The target is ribosomal protein S18 acetylase RimI.

Target sequence: MEFTIRKAQAEDAELLHQLGRMTYSAHFKHMWVSAEELDAFIDKEYGLIELASSLAASNESWLIAETDKPIGFAKVTWNTPVPDSGMSGALLNKLYLNPEETGKNYGRWMFESIINEARDKREGYLWLEVLGENVRARKFYEAFGMQHIKDIPFITASQQSTLQILGMMI

Starting binder sequence: EEISEEKLKRFIEKGKEYAERNYPGYKLTMKLFKDDDGYSLLLFLKDENGDTIFKAFSLLEWEDDD

All structures here are computed, and whether a mutation strengthens, weakens or maintains binding is likewise predicted rather than measured.

## F44Y

Problem: What does F44Y do in the binder's second strand?

Solution: The mutant is predicted to bind more tightly and becomes the parent sequence. Both the old and the new ring rest against the target's N116, so the contacts do not explain the gain. The added hydroxyl may simply suit these polar surroundings.

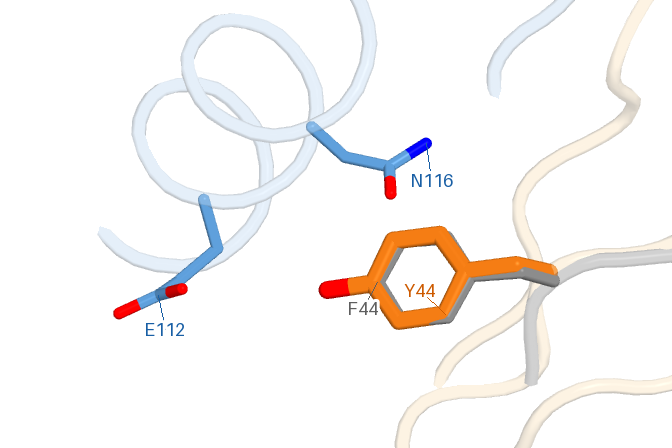
F44Y near the target's E112 and N116, with the old side chain gray, the new one orange and target residues blue. Here and below, any dashes link polar atoms that lie close in one sampled model; only those that persist from model to model count as bonds in the text.

## K31Y

Problem: How does K31Y, in the binder's first strand, fare?

Solution: It brings a large predicted loss and is discarded. The binder's K31 forms a salt bridge with the target's E112, although it also lies near the positive R119. Tyrosine cannot supply that charge pairing, but the mutant has no reliable docked structure, so the cause is uncertain.

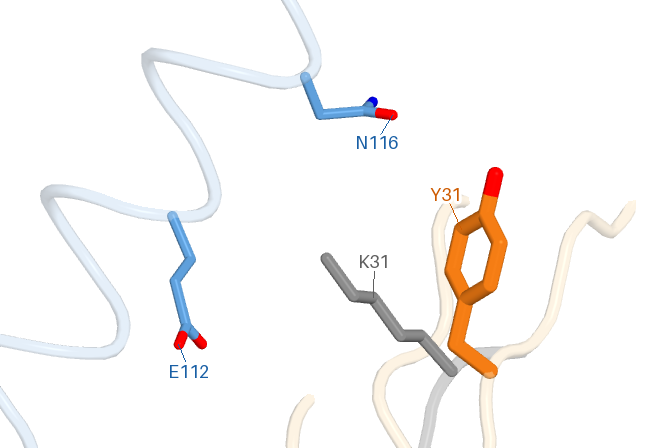
K31Y with the target's E112 and N116.

## S40K and L42K

Problem: What if the binder's second strand takes both S40K and L42K?

Solution: The mutant ranks far lower, and the parent sequence stays. Both lysines still touch the target's W109, but the hydrogen bond from binder S40 to it disappears. Binder K42 pairs with target E112 while binder K31 loses that partner, and binder Y44 leaves target N116. Charges may sit poorly against the tryptophan, though neither mutation can be blamed alone.

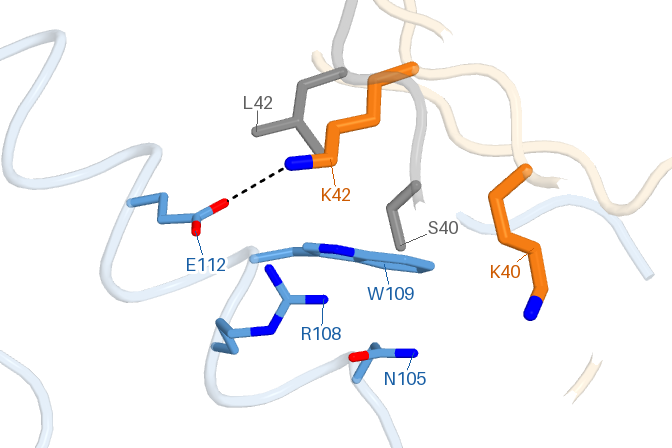
S40K and L42K with the target's N105, R108, W109 and E112.

## D51R

Problem: What follows from D51R, a charge reversal in the binder's third strand?

Solution: Weaker binding is predicted, so D51 is kept. The aspartate only grazes the target's K7, and arginine makes no lasting contact. Replacing a mild attraction to that lysine with repulsion probably accounts for the loss.

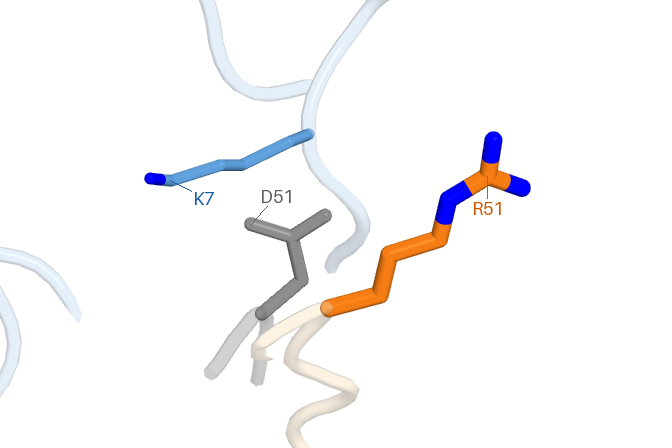
D51R with the target's K7.

## Y44F and A56S

Problem: How does the binder do with Y44F in its second strand and A56S in its third?

Solution: It comes out behind in the prediction, and neither mutation is retained. Binder F44 still meets target N116. Binder S56 keeps the backbone hydrogen bond to target F3 but loses alanine's packing against W109, whose hydrogen bond with binder S40 also goes. Since Y44F undoes an earlier gain, the serine's own effect is unclear.

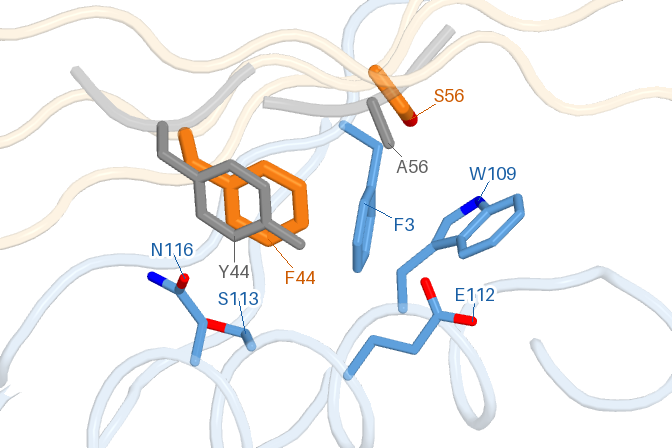
Y44F and A56S with the target's F3, W109, E112, S113 and N116.

## L42I

Problem: Does L42I, an exchange of isomers in the binder's second strand, matter?

Solution: The mutant underperforms in silico and is set aside. Isoleucine touches the target's W109 and E112 just as leucine does. However, binder F54 loses its packing on target F3 and W109, while binder A56 gains contact with F3. Branching closer to the backbone may disturb the neighbouring side chains.

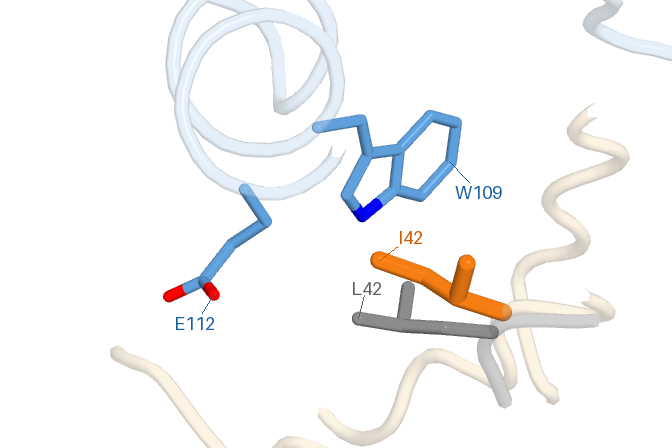
L42I with the target's W109 and E112.

## S40Q

Problem: What is the effect of S40Q in the binder's second strand?

Solution: Predicted binding is about the same, and the parent sequence stands. Glutamine lies against the target's W109 without serine's hydrogen bond. Binder K31, F33 and L42 lose contact with target E112, while binder D35, A56 and F57 gain contacts with target N105, F3 and E2, respectively. These shifts may offset one another.

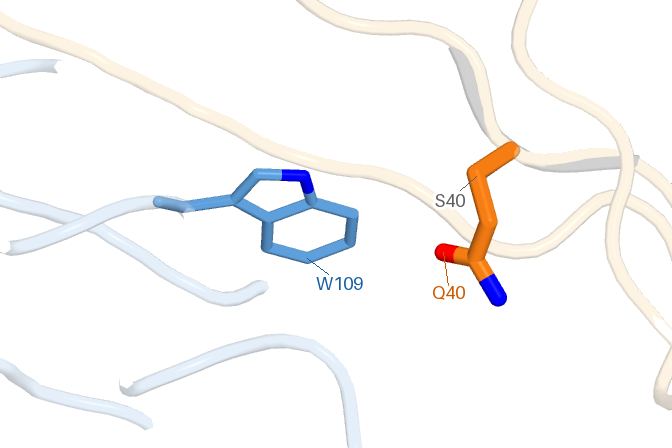
S40Q with the target's W109, the old binder being laid onto the new pose.

## D36G

Problem: What happens with D36G, in the loop after the binder's first strand?

Solution: This is a predicted loss, so D36 remains. The aspartate forms a salt bridge with the target's R108, whereas glycine makes no persistent contact. Binder F33 also slips off target E112. The missing charge is a likely cause, perhaps along with a floppier loop.

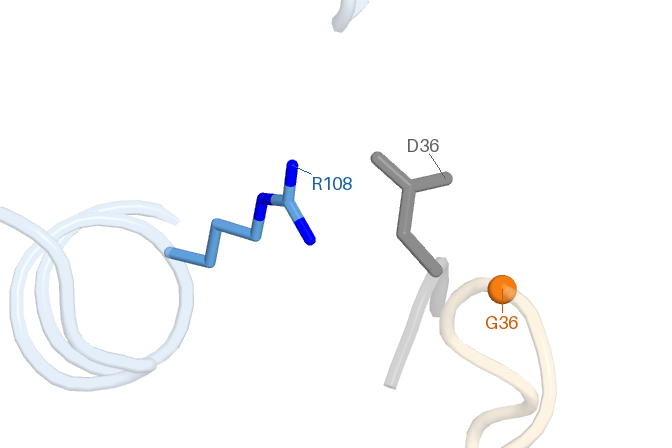
D36G with the target's R108.

## K31P

Problem: How does the binder's first strand respond to K31P?

Solution: The mutant falls far behind in the prediction and is dropped. As with tyrosine, the charge that pairs with the target's E112 is gone and no dependable complex emerges. Proline may also disrupt the strand. S40Q loses the same salt bridge at no evident cost, so that bridge is probably not the whole explanation.

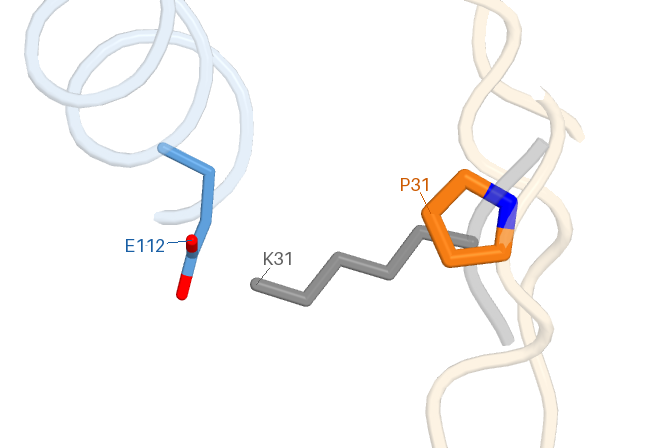
K31P with the target's E112.

## F33L

Problem: Where does F33L, in the binder's first strand, leave the design?

Solution: It ranks higher and becomes the parent sequence. Leucine lies against the target's E112, as phenylalanine does, so the contacts offer no clear reason. A smaller nonpolar group may fit the glutamate's carbon chain more comfortably.

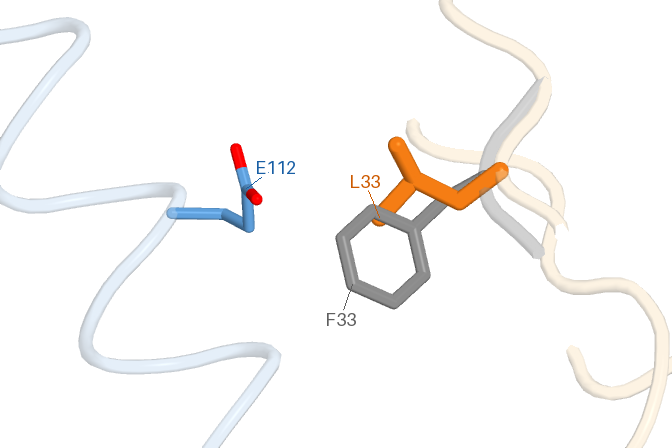
F33L with the target's E112.

## F54Y

Problem: What comes of F54Y in the binder's third strand?

Solution: Tighter binding is predicted, and the mutation is carried forward. The residue keeps its backbone hydrogen bond to target I5 and its packing on I5 and S113. It gives up target F3 and W109 for N116 and E117, both touching and hydrogen bonding to them. Tyrosine seems suited to this boundary, with a ring for the nonpolar surface and a hydroxyl for the polar one.

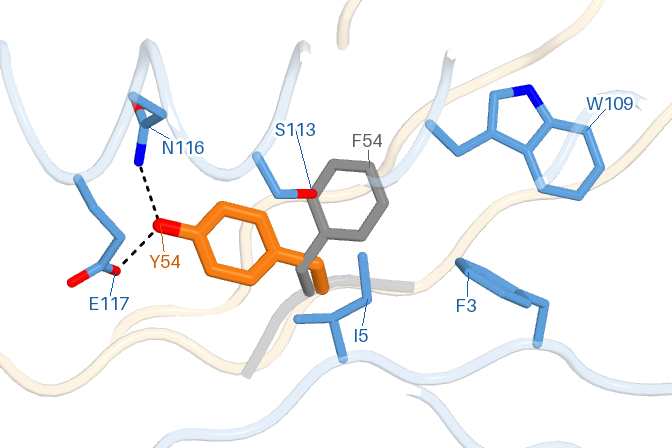
F54Y with the target's F3, I5, W109, S113, N116 and E117.

## K34E and Y44D

Problem: What if K34E and Y44D add acids to the binder's first and second strands?

Solution: The mutant is predicted to bind more weakly, and both mutations are dropped. Binder K34 only brushes target R108, while E34 makes a backbone hydrogen bond to it. Binder D44 loses the ring's packing on target N116 and sits near the negative D120, and binder Y54 loses its hydrogen bond to N116. Y44D looks the likelier cause, but it is not tested alone.

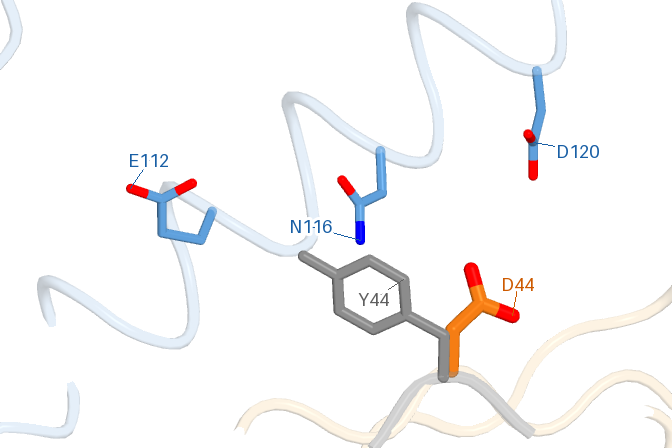
Y44D with the target's E112, N116 and D120.

## L42W

Problem: What does the larger side chain of L42W do in the binder's second strand?

Solution: It ranks far lower, so leucine stays. Tryptophan still touches the target's W109 but reaches F3 and I5 instead of E112. Binder L33 also leaves target E112, and binder S40 loses its hydrogen bond to W109. Despite new contacts from binder D51 to target K7 and binder K55 to target E2, the bulky ring appears to unsettle the fit.

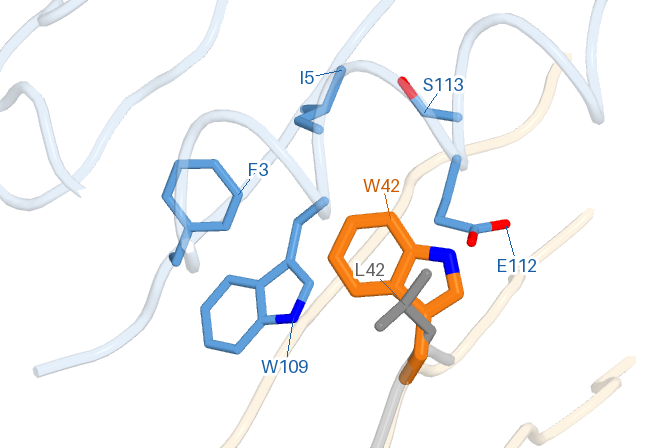
L42W with the target's F3, I5, W109, E112 and S113.

## K46F

Problem: How does K46F fare further along the binder's second strand?

Solution: Much weaker binding is predicted, and K46 is retained. The lysine forms a salt bridge with the target's D120, whereas phenylalanine only skims N116 and D120. This polar spot apparently needs a complementary charge more than a nonpolar ring.

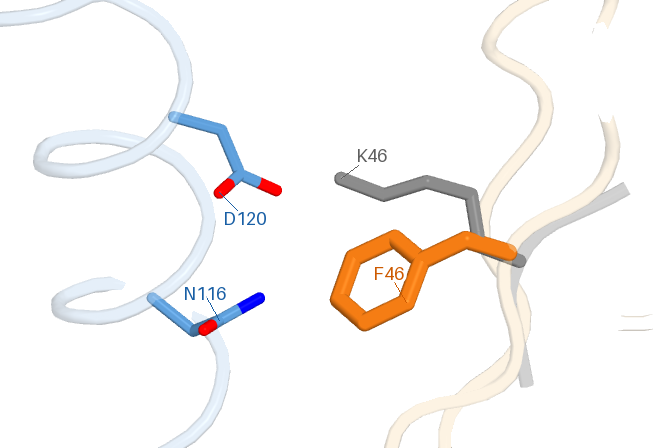
K46F with the target's N116 and D120.

## L42E

Problem: What results when L42E puts an acid in the binder's second strand?

Solution: The mutant underperforms badly in silico and is not kept. Glutamate loses contact with the target's W109 and presses against the like-charged E112. Binder K31 loses its salt bridge to E112, and binder Y54 shifts from target N116 toward F3 and W109. Repulsion and lost nonpolar packing probably both contribute.

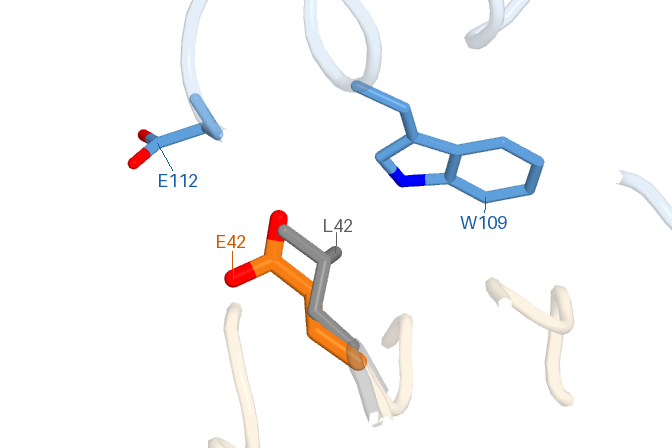
L42E with the target's W109 and E112.

## K7R and L42M

Problem: What do K7R, in the binder's first helix, and L42M, in its second strand, do together?

Solution: The pair comes out ahead in the prediction and gives the new parent sequence. Binder position 7 has no lasting target contact before or after. Methionine keeps leucine's contacts with target W109 and E112, and a salt bridge appears between binder D51 and the target's own K7. A flexible nonpolar chain may settle better against W109, but the credit cannot be assigned to either mutation.

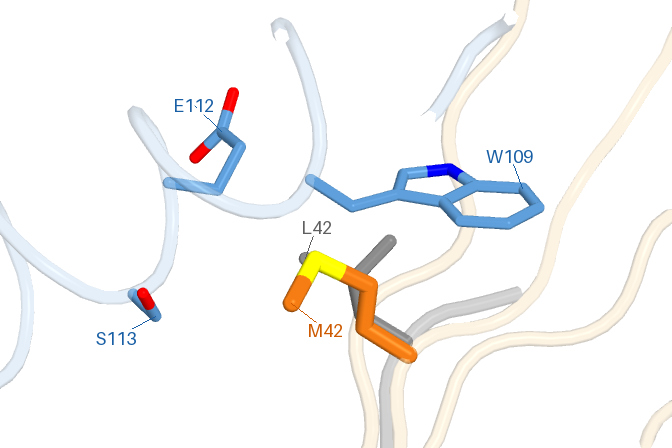
L42M with the target's W109, E112 and S113.

## L33A and Y54F

Problem: How does the binder do with L33A in its first strand and Y54F in its third?

Solution: The result is a large predicted loss, leaving the parent sequence unchanged. Binder A33 no longer reaches target E112. Binder F54 returns to target F3 and W109, giving up tyrosine's hydrogen bonds to N116, E117 and the backbone of S113. Y54F reverses an earlier gain and probably contributes, but the alanine's share is unknown.

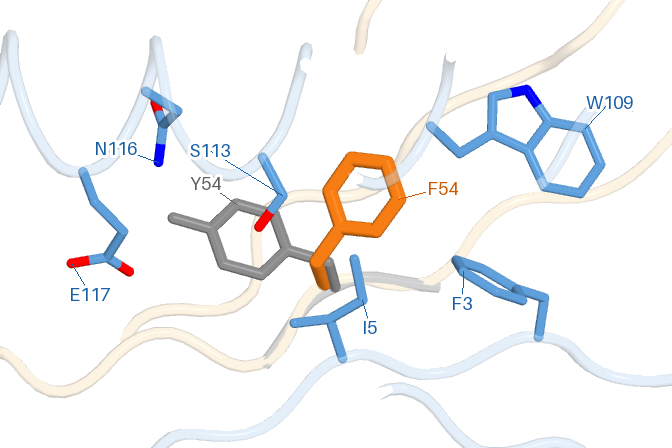
Y54F with the target's F3, I5, W109, S113, N116 and E117.

## What this target wants

The best design carries K7R, F33L, L42M, F44Y and F54Y. It ranks far above the starting binder, and its interface is predicted with confidence.

Final binder sequence: EEISEERLKRFIEKGKEYAERNYPGYKLTMKLLKDDDGYSLMLYLKDENGDTIYKAFSLLEWEDDD

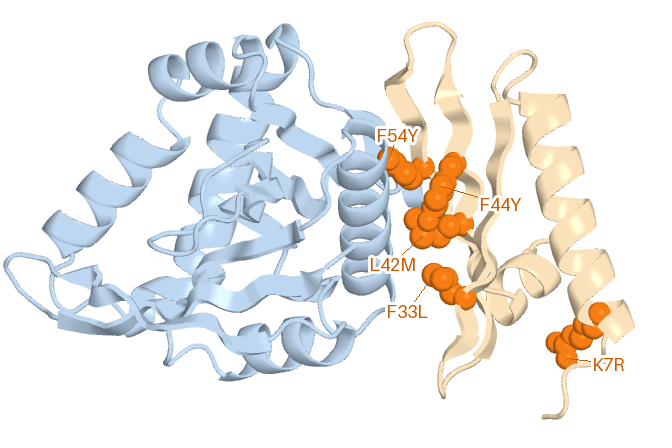
The final complex, with the target pale blue, the binder pale orange and the side chains that differ from the start as orange spheres.

The predictions favor a binder sheet that pairs with a target strand and covers the neighbouring helix. The backbones of binder Y54 and A56 bond to target I5 and F3, while binder Y18 and K55 hold target E2. Against target W109 and E112, medium-sized nonpolar side chains do best: leucine at binder position 33 and methionine or leucine at 42. Binder position 40 accepts serine or glutamine. Tyrosine is preferred at binder positions 44 and 54, beside target N116, with Y54 also reaching E117.

Around this core, the predictions favor complementary charges: binder K31 for target E112, binder K46 for target D120, binder D51 for target K7, and acids at binder positions 35 and 36 for target R108. They disfavor removing or reversing the charges tested, and placing a charged, very bulky or beta-branched side chain at binder position 42.